Scientist: The target is a B box-type domain-containing protein from Gammaproteobacteria. Its site is a set of strands and adjoining loops, faced by a helical minibinder of 94 residues.

Target sequence: MLNAIYEENCSNCKGDLECHFCRETLCEKCMIQAEGKHCCRPCSASIRNDKALVAYFVEWHRTANLGAITLLKPPILVVSEFKKGSLFSVAEFENENIIGSITLRSDGQSDAEAMDIDSGKALFTEYRILVNEREIEEFLTSLYASV

Starting binder: DDEEEDRRRRKRRRKRLKRIFYRPVLRMVRKAFIENPNARDKIEYLANQLYYEVRQLFKQEDLSDEELIKEFNKIYKKYSKKFNKIYEESKRRQ

In silico complex, binder last:
């Protein structure tokens, strides 16, 4: 299990901004600006299509030193058949004891799962909405360090 | 030494088999997340059930590899249908 679902979000936000879509209370730290609107992190995924994030994910994997972790194939940009205009990419990884995968979509949604091969138990099942390259780097670094 | 070496060989062989089964399982769950961005809770619930069934299958140490493959294919087909049902329901709501 990875640490911290919070990525500097306020748990009892006292801000004076509101999410354009769900009206959740926001501050400047937790607000995501997307398409000219102030959004909470979850709602930003409904309107964001940031193809550069997916390109960063692909490039990060191309240059990363993953040690004993093997990528089954290099991640590539994939045009989504399921959401018009969006991209995604998938990293499938293994080592001697672990098998897993990470997906990143251009709306920022990322799913990551890994399981221990011997026991069949999940090591982690993670979901994040990642909004910039720094968050992607931190998530991937932490995730691969945990296997 | 000879018994320990044989035990390690059997463990490595079974591990390769588990790897062969876990890859399509993870791909099925990943595909479900990609296809159904607004049905995460349903997908997580169903994925956990799938993982549980596959884990219980491998706990049956007296099954041959052929028997494991047959039982795994039954599990895989069952959950493929269940995930497809989520996909079809998701399409109707859009």

Colleague: The binder's first helix lies across the site, which mixes hydrophobic target residues such as I99, M115 and I117 with acidic ones such as E92, E94 and D118. All structures and binding changes here are computed, and none is confirmed by measurement.

Scientist: The first round changes the binder by K to S at position 15, K to Y at position 18 and Y to F at position 22. Is it worth it?

Colleague: Probably not; binding is predicted to fall sharply. In the first helix, S15 hydrogen-bonds to target D118 but loses lysine's salt bridge there and its bonds to E96 and N97. Y18 trades a backbone bond to target D118 for one to G120, and F22 loses target I117. The three effects can't be separated.

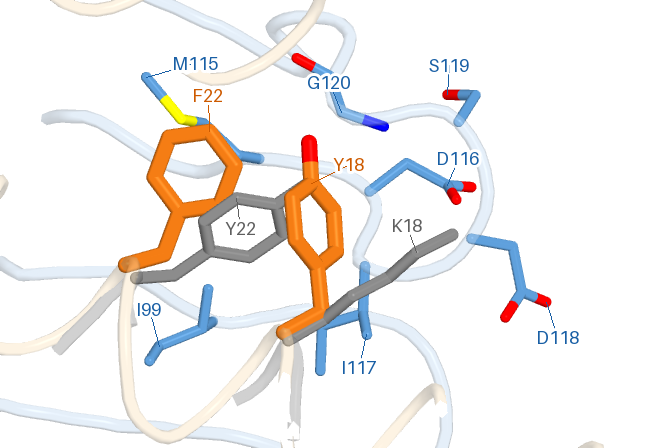
Y to F at position 22 and K to Y at position 18 near target I99, I117 and G120, with old side chains gray, new ones orange and target residues blue. In every panel, a dashed line is a polar contact in that particular model; only those that persist from model to model count as bonds in the text.

Scientist: Following Y to M at position 51, how does the binder compare with the starting design?

Colleague: It is predicted to bind comparably, so the starting design stays. Methionine in the second helix rests against target M115 as tyrosine does, suggesting that this contact doesn't require a ring.

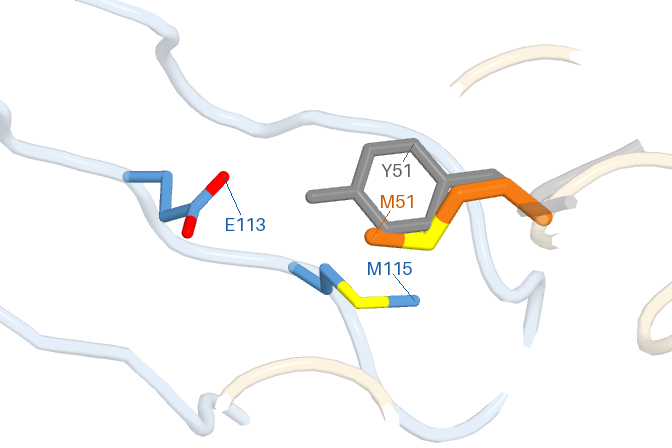
Y to M at position 51, beside target E113 and M115.

Scientist: Rank R to N at position 19, Y to Q at position 22 and R to H at position 40 together against the start. Which binds more strongly?

Colleague: The start, by a wide predicted margin. There, binder R19 and R40 form salt bridges with target E94 and D111, while Y22 covers target I99, M115 and I117. The variant can't be placed reliably, so its contacts are unknown.

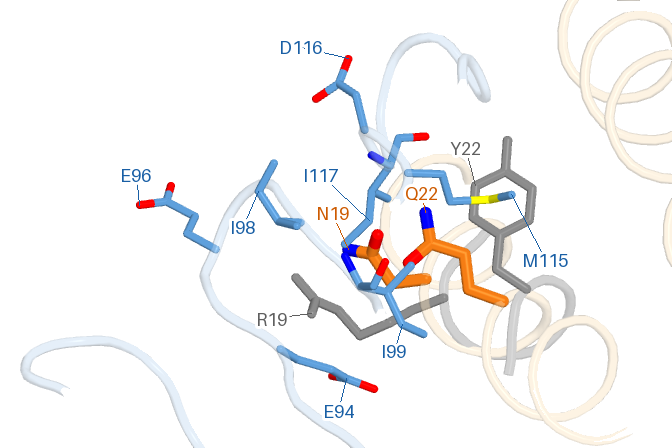
R to N at position 19 and Y to Q at position 22, overlaid on the earlier pose near target E94, I99 and M115.

Scientist: Would skipping the variant with K to S at position 15, R to W at position 19 and R to H at position 27 mean missing a better binder?

Colleague: No, predicted binding declines. These first-helix positions lose their salt bridges to target D118, E94 and E92, respectively. W19 still lies against target E94 and I117, but that packing apparently can't make up for the lost charges.

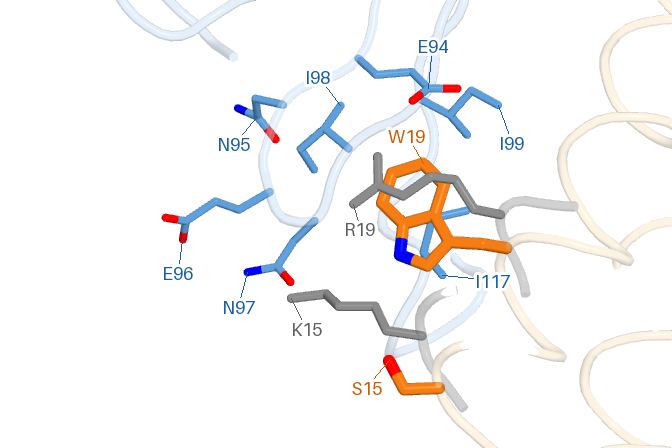
R to W at position 19 and K to S at position 15, near target E94, N97 and I117.

Scientist: Does Y to D at position 22, alone, reduce or raise affinity?

Colleague: Predicted affinity drops steeply, and no dependable bound arrangement emerges. The likely reason is that aspartate removes a ring from the target's hydrophobic I99, M115 and I117 patch and brings negative charge to an already acidic surface.

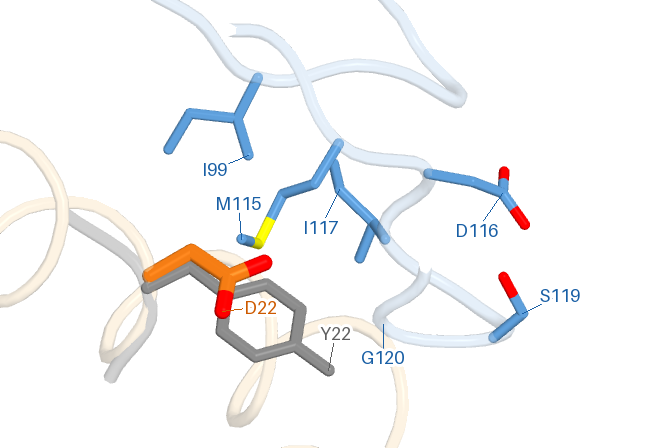
Y to D at position 22, overlaid on the earlier pose near target I99, M115 and I117.

Scientist: Is the variant with F to R at position 33 a stronger binder than the start?

Colleague: Yes, it is predicted to be stronger, and it becomes the best design so far. Phenylalanine, late in the first helix, simply leans on target D111. Arginine keeps that contact and adds salt bridges to D111 and E113. Matching those charges probably explains the gain, though contacts also shift at binder K15, R19 and R23.

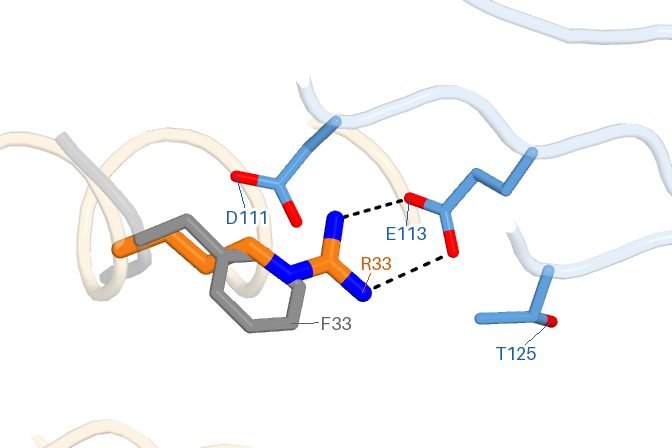
F to R at position 33, beside target D111, E113 and T125.

Scientist: With R33 carried forward, is it worth adding K to W at position 18, R to F at position 40 and R to D at position 55?

Colleague: Probably not; a large loss of binding is predicted. W18 gives up a hydrogen bond to the target's D118 backbone, and F40 keeps target Y127 but loses the D111 salt bridge. D55 only grazes target G120, whose backbone arginine had bonded. The whole binder also shifts, so no single cause stands out.

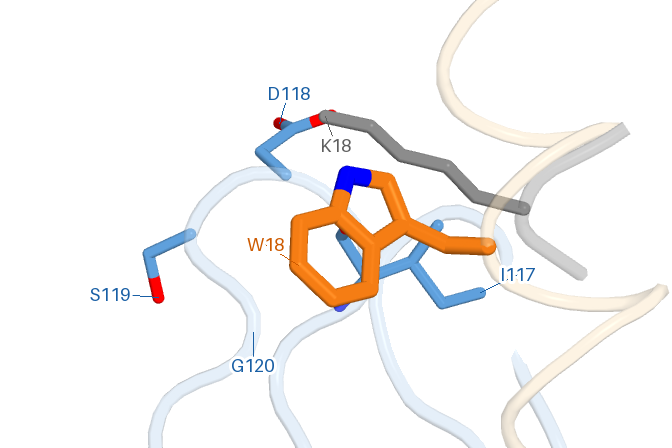
K to W at position 18, beside target I117, D118 and G120.

Scientist: After R to K at position 23, E to Q at position 35 and R to K at position 40, how does binding compare with the best design so far?

Colleague: It is expected to be similar, and none of the three is kept. K23 and K40 preserve salt bridges to target E94 and D111, and Q35 still meets target F82. Retaining the positive charges may cushion the loss of other contacts, including binder R23's bridge to target E92.

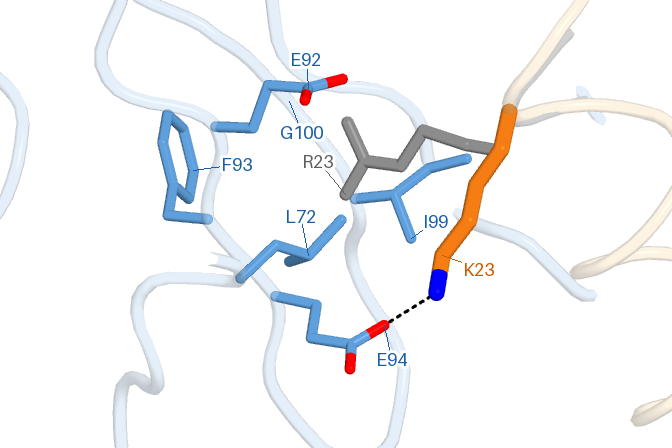
R to K at position 23, near target E92, E94 and I99.

Scientist: Which ranks higher, the best design so far or its variant with R to E at position 23, R to K at position 30 and Y to I at position 87?

Colleague: The best design so far is predicted to bind far more strongly. E23 puts a negative charge beside target E94, where arginine had paired with both E92 and E94. K30 keeps arginine's contacts, while I87 in the third helix loses target F82. Repulsion at position 23 is a plausible cause, but it isn't isolated.

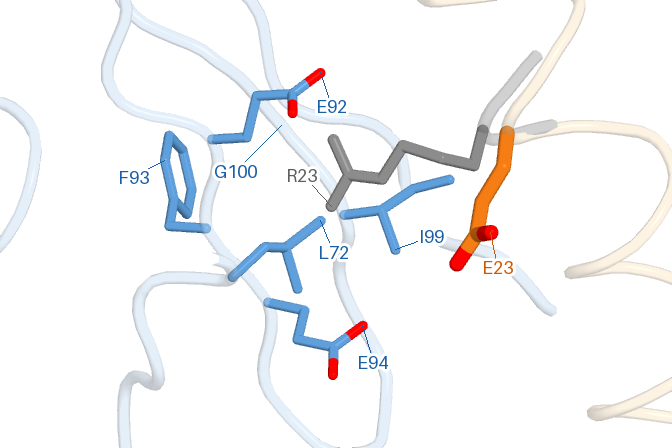
R to E at position 23, near target E92, E94 and I99.

Scientist: If I leave out the combination of K to Q at position 18, Y to D at position 22 and P to I at position 37, do I miss a better binder?

Colleague: No, computed binding is much weaker. There is no trustworthy placement from which to read new contacts. Binder P37, in a loop, only skims target R105 beforehand, and K18 bonds to the target's D118 backbone. Given its earlier result alone, D22 could account for the decline.

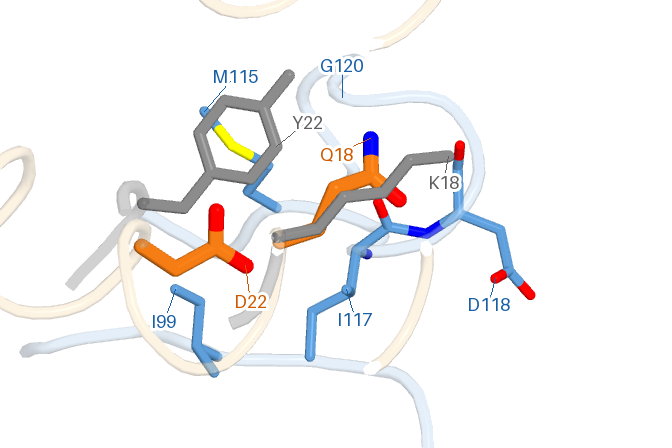
Y to D at position 22 and K to Q at position 18, overlaid on the earlier pose near target M115, I117 and D118.

Scientist: Do L to M at position 26, R to Y at position 27 and R to H at position 40 together raise or reduce affinity?

Colleague: They reduce the predicted affinity. M26 keeps leucine's contacts with target I99 and E113 and also reaches G100 and M115. However, Y27 and H40 lose the salt bridges to target E92 and D111. The broader packing doesn't seem to compensate.

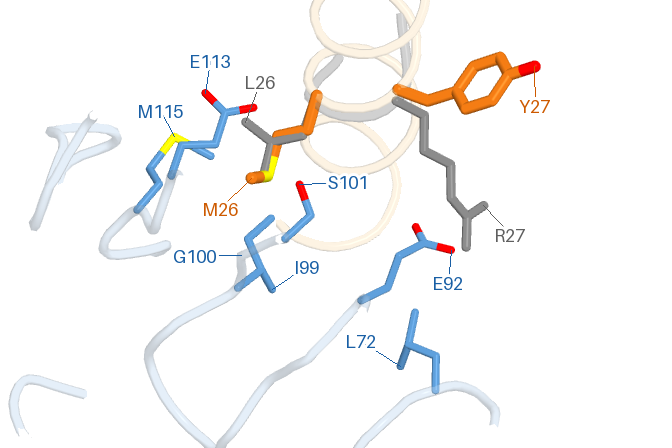
L to M at position 26 and R to Y at position 27, near target E92, I99 and M115.

Scientist: Does E to Q at position 35 by itself make a stronger binder?

Colleague: No, it is predicted to be equivalent and isn't kept. Both side chains sit against target F82 from the end of the first helix, so charge seems to matter little there.

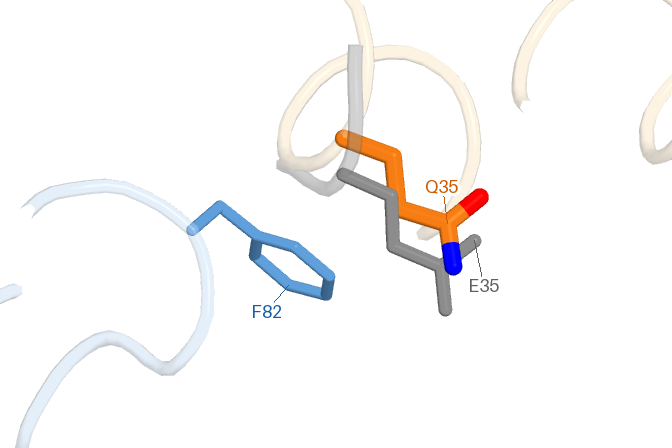
E to Q at position 35, beside target F82.

Scientist: I'm thinking about R to S at position 19, R to V at position 23 and L to Y at position 26. Worth it?

Colleague: Probably not; modelled binding falls a long way. Y26 adds hydrogen bonds to target S101 and the E113 backbone. But the short S19 and V23 lose the arginines' backbone bonds and salt bridges to target E94, and binder K15 loses its bridge to target D118. Those losses probably outweigh the new bonds.

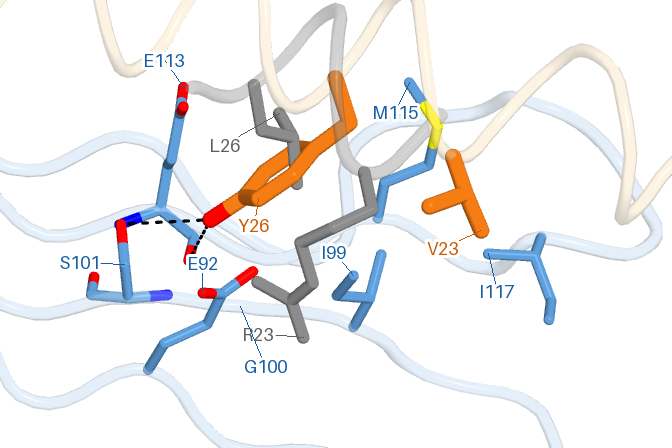
L to Y at position 26 and R to V at position 23, near target I99, S101 and E113.

Scientist: Following R to E at position 16, R to V at position 30 and Y to W at position 51, how does the binder compare?

Colleague: It is predicted to bind better, so all three join R33 in the best design so far. Position 16 makes no lasting target contact either way. V30 keeps target V90 but loses the E92 salt bridge, and W51 keeps target M115 but loses a hydrogen bond to E113. Binder K15 and R19 regain contacts, while Y22 and R23 shed some. The contacts don't clearly explain the gain, and no one replacement can take the credit.

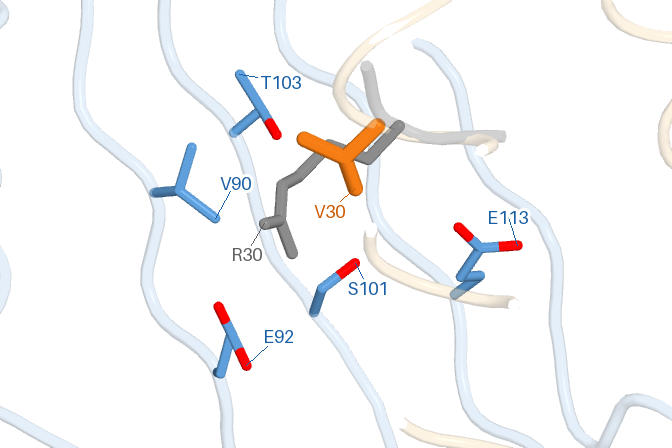
R to V at position 30, near target V90, E92 and T103.

Scientist: Rank R to N at position 40 against that design. Which binds more strongly?

Colleague: Neither; the predictions look equivalent, and R40 stays. Asparagine loses both the salt bridge to target D111 and the contact with Y127. They appear dispensable here, perhaps because binder R33 also pairs with D111.

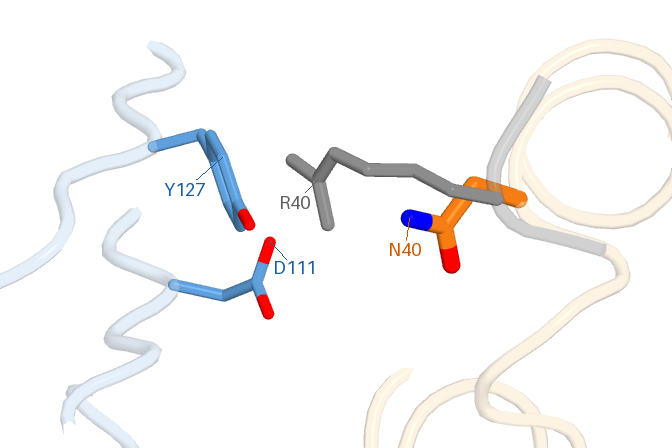
R to N at position 40, near target D111 and Y127.

Scientist: Would passing over the variant with K to M at position 18, E to Q at position 35 and R to S at position 40 cost me a better binder?

Colleague: No, binding is predicted to weaken. M18 touches target I117 and D118 but lacks lysine's hydrogen bond to the D118 backbone. Q35 keeps target F82, and S40 loses arginine's contacts. Since Q35 and N40 are each tolerated alone, suspicion falls on M18, though that is an inference.

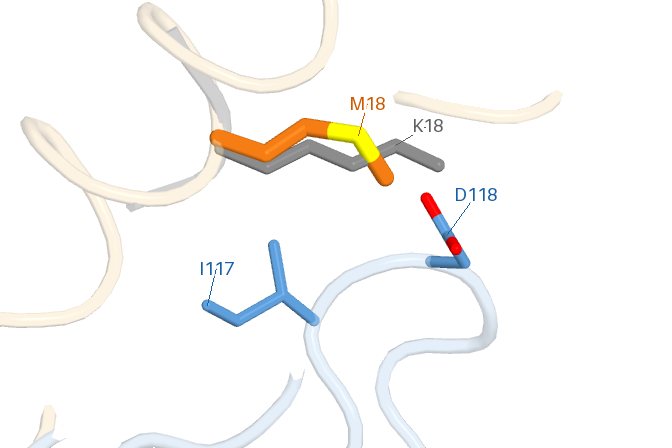
K to M at position 18, beside target I117 and D118.

Scientist: Which design is best overall?

Colleague: The one with R to E at position 16, R to V at position 30, F to R at position 33 and Y to W at position 51. It is predicted to bind far better than the start, with a confidently modelled interface.

Final binder: DDEEEDRRRRKRRRKELKRIFYRPVLRMVVKARIENPNARDKIEYLANQLWYEVRQLFKQEDLSDEELIKEFNKIYKKYSKKFNKIYEESKRRQ

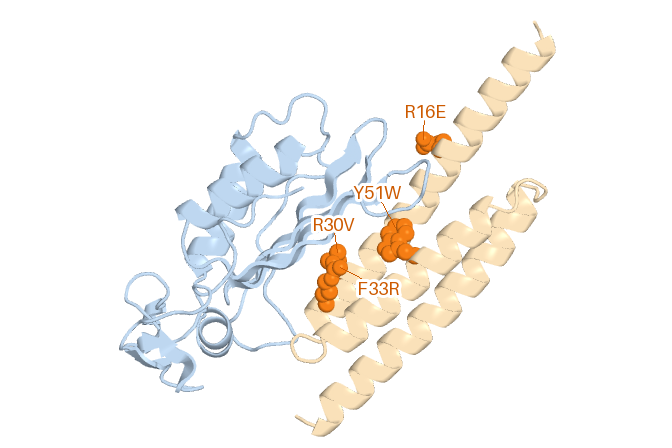
The whole final complex, with the target pale blue, the binder pale orange and side chains that differ from the start as orange spheres.

Scientist: What does this target want from a binder?

Colleague: The predictions favor a first helix that sets positive side chains around a hydrophobic strip. Binder R33, facing target D111 and E113, is the only gain traced to a single replacement. They also favor keeping K15 and K18 by target D118, R19 and a positive residue at position 23 by target E94, and R27 by target E92, though that evidence comes from combined replacements.

For packing, they favor binder Y22 and L26 over target I99, and the best design places V30 on target V90, I34 on target F82 and F88, and W51 on target M115. Binder positions 35, 40 and 51 tolerate some change. What they disfavor is an acidic residue at position 22 and probably 23, and trading the salt bridges to target E94 and D118 for extra bulk.